Mutating an antibody Fv against a polymer-forming cytoskeletal protein

The surface covered by this antibody was made mostly of beta strands, with a few loop residues, and it mixed acidic and basic side chains with glycines, threonines and small hydrophobic patches. It belonged to a polymer-forming cytoskeletal protein from Spirochaetota, possibly a single domain of it. All structures and binding effects described here were computed, and none was measured.

Target sequence: MPIDEFNKIDEEYFTTTLEEDFYFEGDLKTEQSLIVKGIVKGTLQTSGLLVVGPNSTITADVRAKKLQCFGKIIGNILVEDDVYFHSPSIITGDVSAPEITLENGCILNGRVTMKK

Starting Fv: VH: DVQLQESGPSLVKPSQTLSLTCSVTGDSITSDFWSWIRKFPGNRLEYMGYVYDDDDADYNPSLKSRISITRDTSKNQYYLDLNSVTTEDTATYYCANMFQKYWGQGTLVTVSA VL: DIVLTQSPATLSVTPGNSVSLSCRASQSVYGMLHWYQQKSHESPRLLIKYAEYLMSGIPSRFSGSGSGTDFTLSINSVETEDFGMYFCQQSRSFPYTFGGGTKLEIK

Predicted starting complex, target first:
Amino acid sequence: MPIDEFNKIDEEYFTTTLEEDFYFEGDLKTEQSLIVKGIVKGTLQTSGLLVVGPNSTITADVRAKKLQCFGKIIGNILVEDDVYFHSPSIITGDVSAPEITLENGCILNGRVTMKK
Amino acid sequence: DVQLQESGPSLVKPSQTLSLTCSVTGDSITSDFWSWIRKFPGNRLEYMGYVYDDDDADYNPSLKSRISITRDTSKNQYYLDLNSVTTEDTATYYCANMFQKYWGQGTLVTVSA
Amino acid sequence: DIVLTQSPATLSVTPGNSVSLSCRASQSVYGMLHWYQQKSHESPRLLIKYAEYLMSGIPSRFSGSGSGTDFTLSINSVETEDFGMYFCQQSRSFPYTFGGGTKLEIK
């Protein structure tokens, strides 16, 4: 399987992209897959794939179907299917998912729970 | 809107098992993780644990071998079983989703001979 | 377990005045601290997530601040509907413990 599927994020594939100057405080809920390049604080929930960009900072409860993280998350993360933390992402908080992959060079400061 | 409702006995004798049900409406129980929280007389709150799969949960170590939290997706319900109760387990019991945005109304359970 | 110490235990205020409630953690919770209000015979209501982020539907007279170990909930111009119990909770380290509460009451 070519690694290109995950290393070349095609924004055309996503319904919503929140650009680097995006700043939000509160509850952010969508049923669409979402790329976040900016700042989200509070709660962040999607029924789809969440991609957190390398310059993004999330301070939130995070819930998604799938997560790919290149940036910084402070919060507890609940993911239905799979989580992929790309280098050099930084996570502070507890992470729960059926599958969790960490690239070499990621920092995860918290508890990991592998759901059955 | 998501709504949670506790149900179960209001009186339990010491050494018995306290069993409560939380019914969830307005969302599928598989869309979140679900917790039990209790409030003792004197306003002390205790996070008891949460369930993240039908039989998989994380428990407060203070409750260790006494607690079981399970869910039933076909009924859209999740459950609390607390074994070997004493009068110190008298409290108002709340169900809530993982991030505590949604709470049940709470049910007072008294443990008394 | 992370211990959260709330002070004062009781705070008496005349409506219209402003108050600040304190929550102190026994170790750093970074910004992973949340505030709840609970009125008599009601369920807790989530006010603020992650120290400072006001939940949807909560009046703007509520605000939060702090990081690390010291946190403050502020209520500008207290209204009669604000009286009740206020709890902090940390979500940094399981179990996600609560503070002992501050009772806000009419002076």

Antibody residues are marked HC (heavy chain) or LC (light chain) and are numbered sequentially along each chain shown, without an antibody numbering scheme.

In the starting model, LC Tyr50 lay across target Thr59, Ala60, Asp61 and Gly75, anchored by hydrogen bonds. HC Phe33, Met98 and Phe99 gathered around target Leu78. Salt bridges included HC Asp32 with target Arg63 and LC Lys49 with target Asp61. Each variant carried one mutation and was compared with the best design so far, initially the starting Fv.

LC Y96R, in CDR-L3, was predicted to be damaging. The original tyrosine formed a hydrogen bond with target Asp94. Arginine might seem a natural partner for an aspartate, but this variant could not be placed on the target with confidence, so its contacts offered no reliable explanation. The tyrosine was retained.

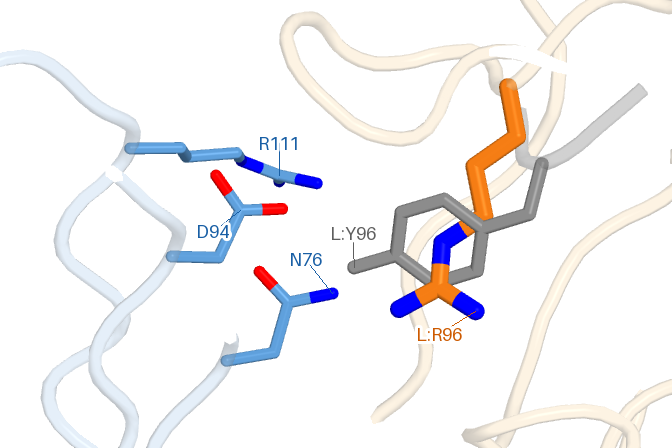
LC Y96R is shown with target Asn76, Asp94 and Arg111, with the old side chain in gray, the new one in orange and target residues in blue, as in all close-ups. Here and below, any dashes link polar atoms that lie close in one sampled model; the description keeps to bonds found in a majority of the models.

With LC Y30E, in CDR-L1, predicted binding was improved. The tyrosine had rested against target Thr92, whereas the glutamate only grazed Thr92 and Ile74. No new salt bridge or hydrogen bond accounted for the gain, although the result suggested that an aromatic ring was dispensable here. This variant became the best design so far, and LC Glu30 was carried forward.

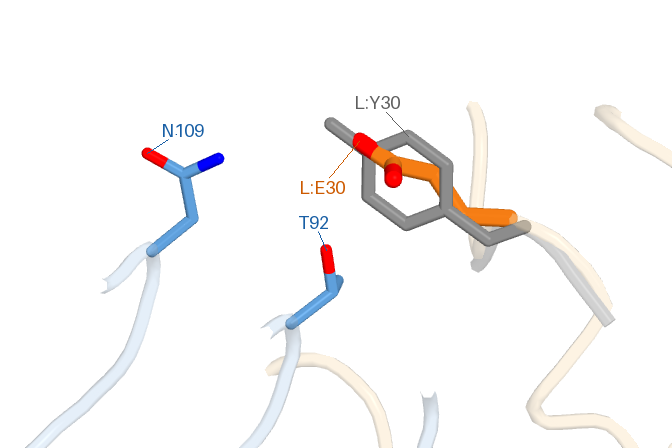
LC Y30E is shown with target Thr92 and Asn109.

HC D53Q, in CDR-H2, was predicted to be tolerated, with essentially no change in binding. The aspartate had lain against target Lys116, and the neutral glutamine made no lasting contact with the target. Lys116 ends the target sequence shown and may be mobile, which could explain why touching it mattered little. The mutation was not adopted.

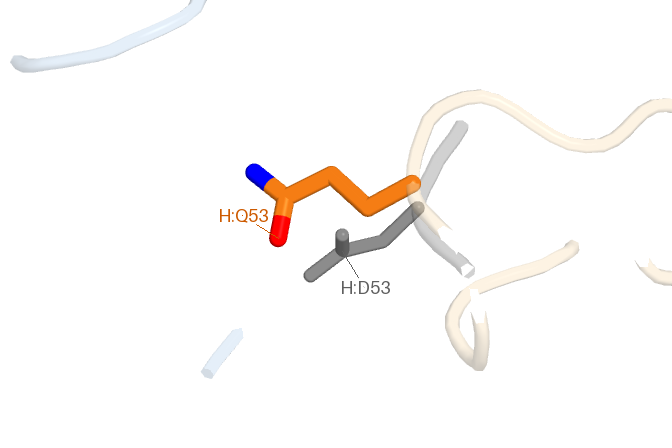
HC D53Q is shown with the old binder laid onto the new pose, and no target residue is close enough to be drawn.

LC F94K, in CDR-L3, was predicted to destabilize the complex severely. The phenylalanine had packed against target Arg111, a pairing in which an aromatic face can accommodate both the long side chain and its positive charge. The lysine variant yielded no trustworthy pose. Removing the ring and bringing a positive charge toward the arginine was a plausible cause, but the model could not confirm it. LC Phe94 stayed.

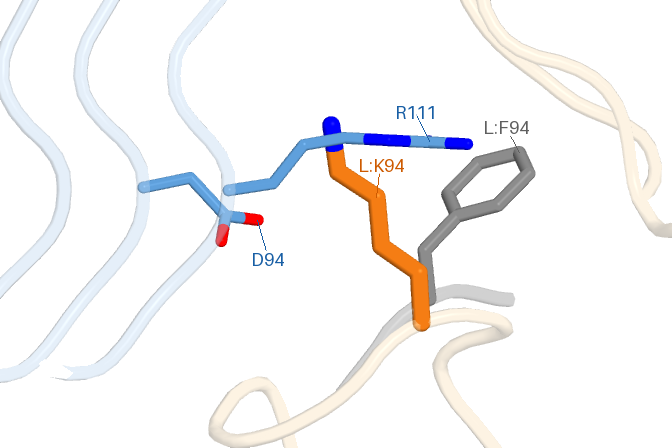
LC F94K is shown with target Asp94 and Arg111.

LC Y96F was computed to be unfavorable. Phenylalanine preserved the ring but lacked the hydroxyl group that had bonded to target Asp94, and it only brushed Asp94 and Asn76. Because the two side chains differ by that group alone, the comparison pointed to the hydrogen bond as a useful part of the interface. The variant was set aside.

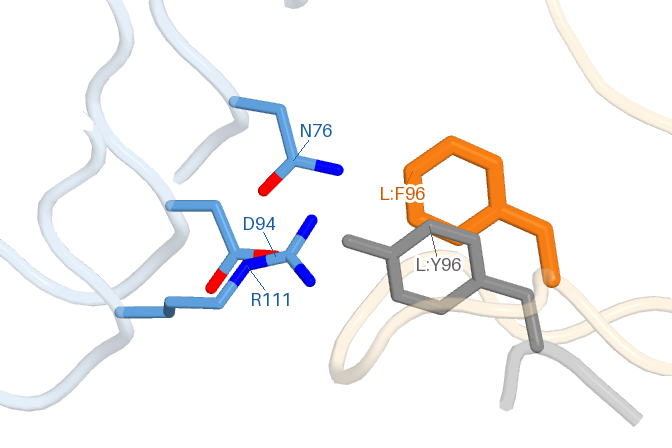
LC Y96F is shown with target Asn76, Asp94 and Arg111.

Predicted binding was essentially unchanged by LC S56N, in CDR-L2. Serine and asparagine each made only glancing contact with target Asp27. Exchanging one small polar residue for another at the rim apparently gave the target little to distinguish, and the serine was kept.

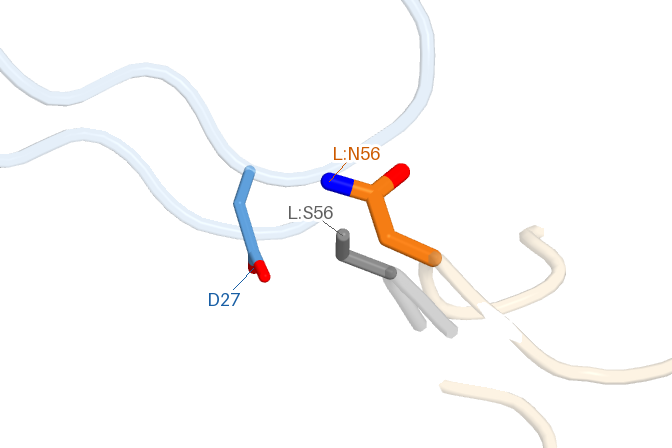
LC S56N is shown with target Asp27.

LC F94R was computed to be strongly unfavorable. Like the phenylalanine, the arginine packed against target Arg111, and it added a salt bridge to target Asp94. It also placed its positive charge close to that of Arg111. Both basic replacements had now fared very poorly, suggesting that lost aromatic packing, charge repulsion or both outweighed the new ion pair. A salt bridge has to be judged together with the charges around it. The mutation was rejected.

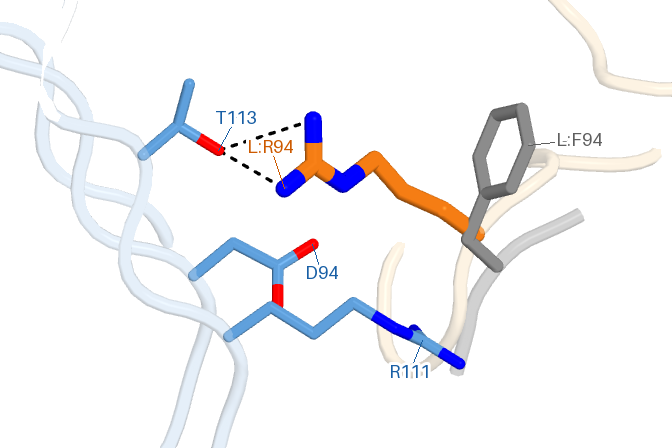
LC F94R is shown with target Asp94, Arg111 and Thr113.

LC M55K, in CDR-L2, reduced predicted binding. The methionine had just reached target Asp27, but the lysine formed no stable target contact, despite its complementary charge. Elsewhere, HC Asp56 gained a salt bridge to target Lys116, HC Lys101 gained one to target Asp61, and HC Asp58 packed against target Arg111. These additions did not explain the decline. One possibility was that the methionine supported the local antibody structure, and it remained in place.

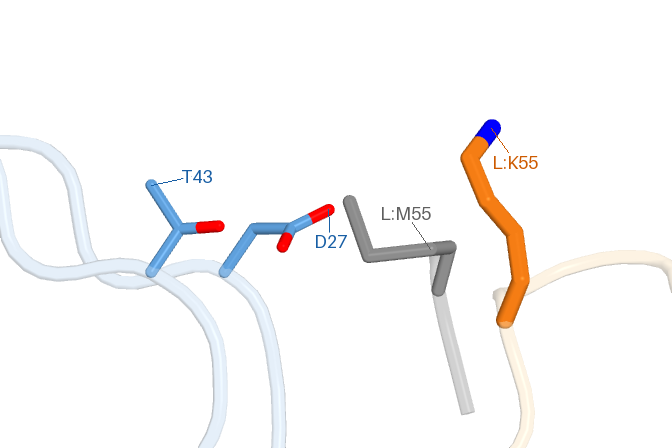
LC M55K is shown with target Asp27 and Thr43.

For LC Y96D, predicted binding was sharply reduced. The tyrosine that had bonded to target Asp94 gave way to a short acidic residue, and no dependable pose emerged. Repulsion from Asp94 may have added to the cost of losing the tyrosine, which would fit a larger penalty than with arginine or phenylalanine. The variant was discarded.

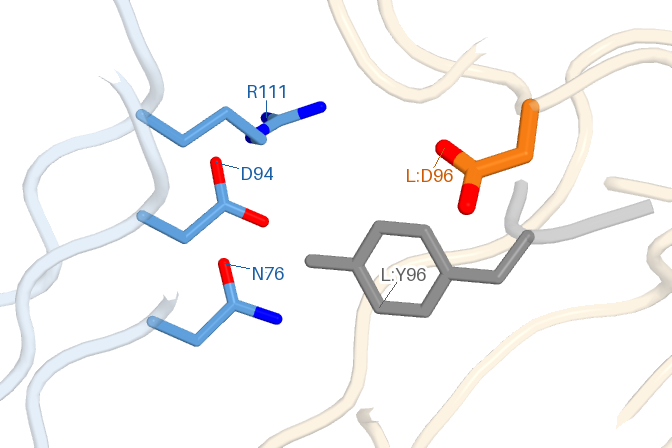
LC Y96D is shown with target Asn76, Asp94 and Arg111.

LC Y53I, in CDR-L2, was predicted to be advantageous. The tyrosine had covered target Glu25, Lys41, Gly42 and Thr59 and formed a hydrogen bond with Lys41. The smaller isoleucine kept only the packing against Glu25 and Lys41, while neighboring LC Glu52 gained a salt bridge to Lys41. Removing the ring may have freed the lysine to reach a charged partner, so the benefit could have come through the neighbor. This variant, with LC Glu30 and Ile53, became the best design so far.

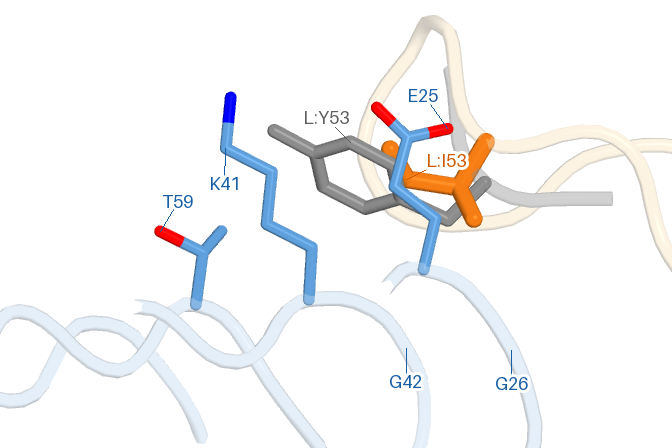
LC Y53I is shown with target Glu25, Gly26, Lys41, Gly42 and Thr59.

On this new background, LC Y96R was predicted to destabilize the complex. The hydrogen bond to target Asp94 disappeared, and the arginine found no steady partner on the target. LC Ile53 shifted its packing from target Glu25 to Gly42, and HC Phe99 lost contact with target Arg63. An opposite charge evidently did not replace the well-placed hydroxyl, so the tyrosine stayed.

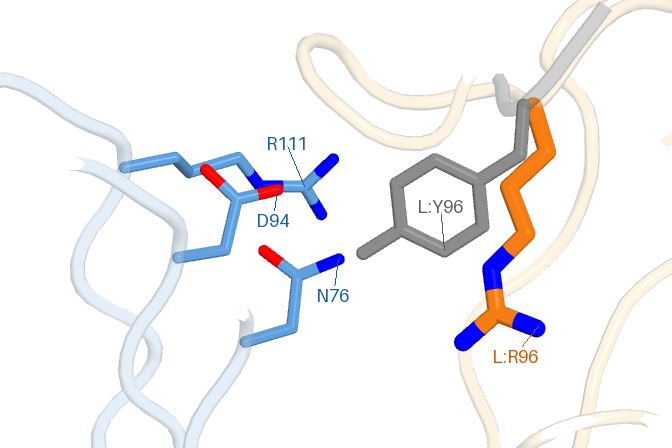
LC Y96R, on the LC Ile53 background, is shown with target Asn76, Asp94 and Arg111.

LC Y96F, on the same background, was predicted to be damaging. The phenylalanine made only marginal contact with target Asp94, and LC Ile53 lost its packing against target Glu25. Every replacement at LC position 96 had given up the tyrosine hydroxyl and lowered predicted binding, strengthening the inference that its hydrogen bond mattered. This variant was also dropped.

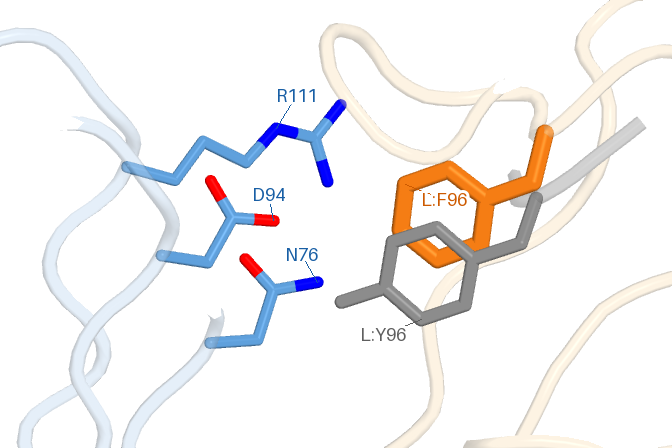
LC Y96F, on the LC Ile53 background, is shown with target Asn76, Asp94 and Arg111.

HC F33Y, in CDR-H1, left predicted binding about the same. Both rings packed against target Leu78. The tyrosine also reached target Lys115, and LC Met32 gained contact with target Thr92. The added hydroxyl formed no hydrogen bond to the target, which may be why it brought no clear benefit. The phenylalanine was retained.

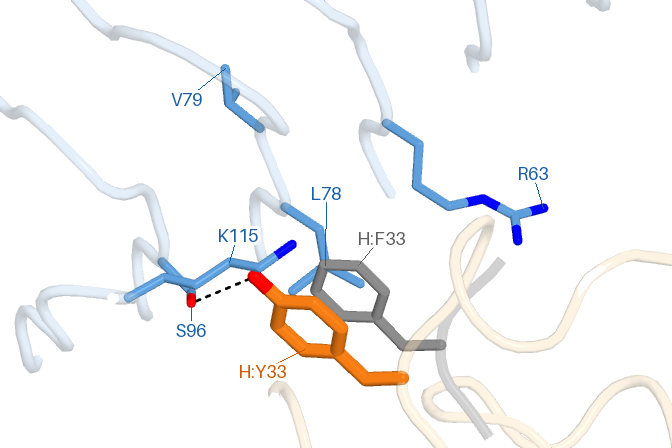
HC F33Y is shown with target Arg63, Leu78, Val79, Ser96 and Lys115.

LC S91Q, in CDR-L3, was computed to be unfavorable. Serine and glutamine both formed a backbone hydrogen bond to target Asn76, so the longer side chain added nothing there. HC Phe99 lost its packing against target Arg63, while LC Ile53 gained contact with target Gly42. The extra bulk may have disturbed the fit near the center of the interface, and the serine was kept.

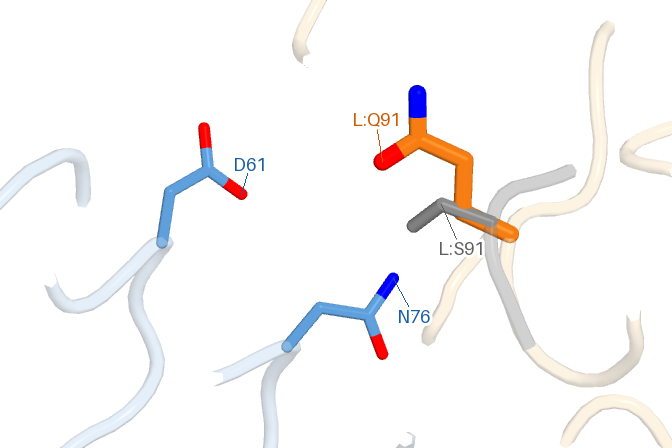
LC S91Q is shown with target Asp61 and Asn76.

Predicted binding fell with HC D58Q, in CDR-H2. The aspartate had formed a salt bridge with target Arg111, whereas the uncharged glutamine only skimmed Arg111 and Thr113. Farther away, HC Asp32 lost its salt bridge and packing with target Arg63, and HC Phe99 lost contact with that residue too. The acidic side chain therefore seemed to help hold the HC in position, and it was preserved.

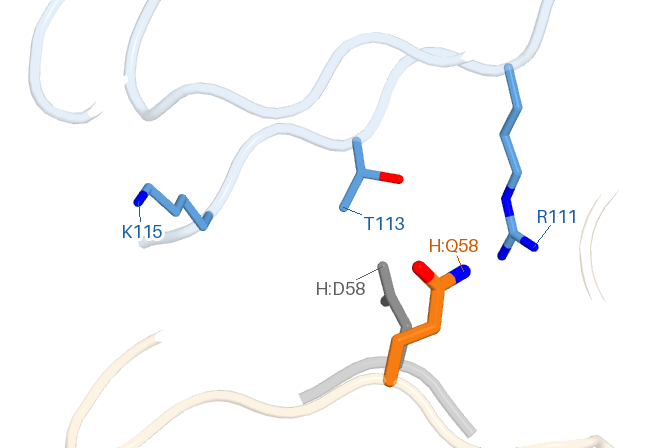
HC D58Q is shown with target Arg111, Thr113 and Lys115.

HC K101R, in CDR-H3, was predicted to be tolerated but gave no clear gain. Arginine maintained the salt bridge that lysine had made with target Asp27, and LC Met32 picked up contact with target Thr92. Either basic residue apparently served this site, so the lysine remained.

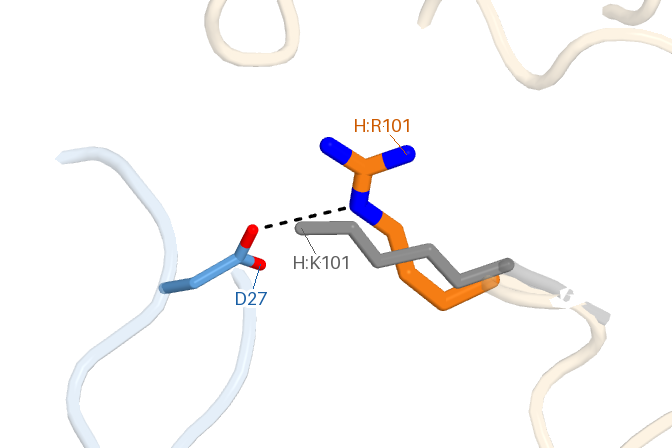
HC K101R is shown with target Asp27.

The best design overall combined LC Y30E and LC Y53I with an unchanged HC. Its predicted binding was greatly improved over that of the starting Fv, although confidence in the modelled interface was only moderate.

Final Fv: VH: DVQLQESGPSLVKPSQTLSLTCSVTGDSITSDFWSWIRKFPGNRLEYMGYVYDDDDADYNPSLKSRISITRDTSKNQYYLDLNSVTTEDTATYYCANMFQKYWGQGTLVTVSA VL: DIVLTQSPATLSVTPGNSVSLSCRASQSVEGMLHWYQQKSHESPRLLIKYAEILMSGIPSRFSGSGSGTDFTLSINSVETEDFGMYFCQQSRSFPYTFGGGTKLEIK

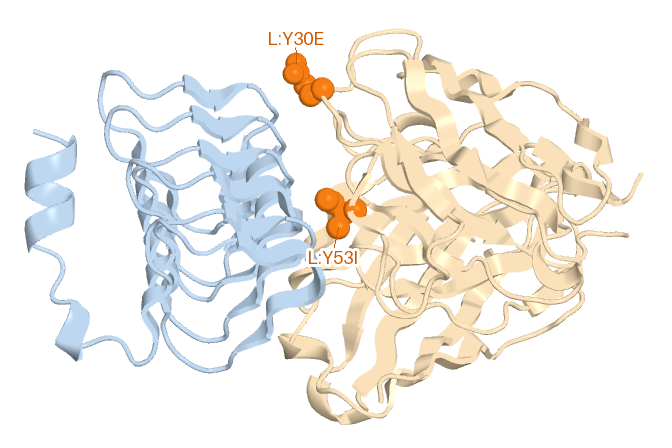
The whole final complex is shown with the target in pale blue, the binder in pale orange and the side chains that differ from the start as orange spheres.

For this target, the predictions favored an aromatic ring at LC 94 against target Arg111, an acidic residue at HC 58 to pair with that arginine, and a tyrosine at LC 96 to bond with target Asp94. They preferred the small serine at LC 91, glutamate over tyrosine at LC 30, and isoleucine at LC 53 alongside the salt bridge from LC Glu52 to target Lys41. Phenylalanine or tyrosine suited HC 33 against target Leu78, and lysine or arginine suited HC 101 opposite target Asp27. LC Tyr50 and Lys49 at target Asp61, HC Met98 and Phe99 at target Leu78, and HC Asp32 at target Arg63 also carried the modelled interface, but were never mutated. HC 53 and LC 56 accepted the polar replacements tried. The predictions argued most strongly against a positive charge at LC 94 or a negative one at LC 96, and also against arginine or phenylalanine at LC 96, lysine at LC 55, and glutamine at LC 91 or HC 58.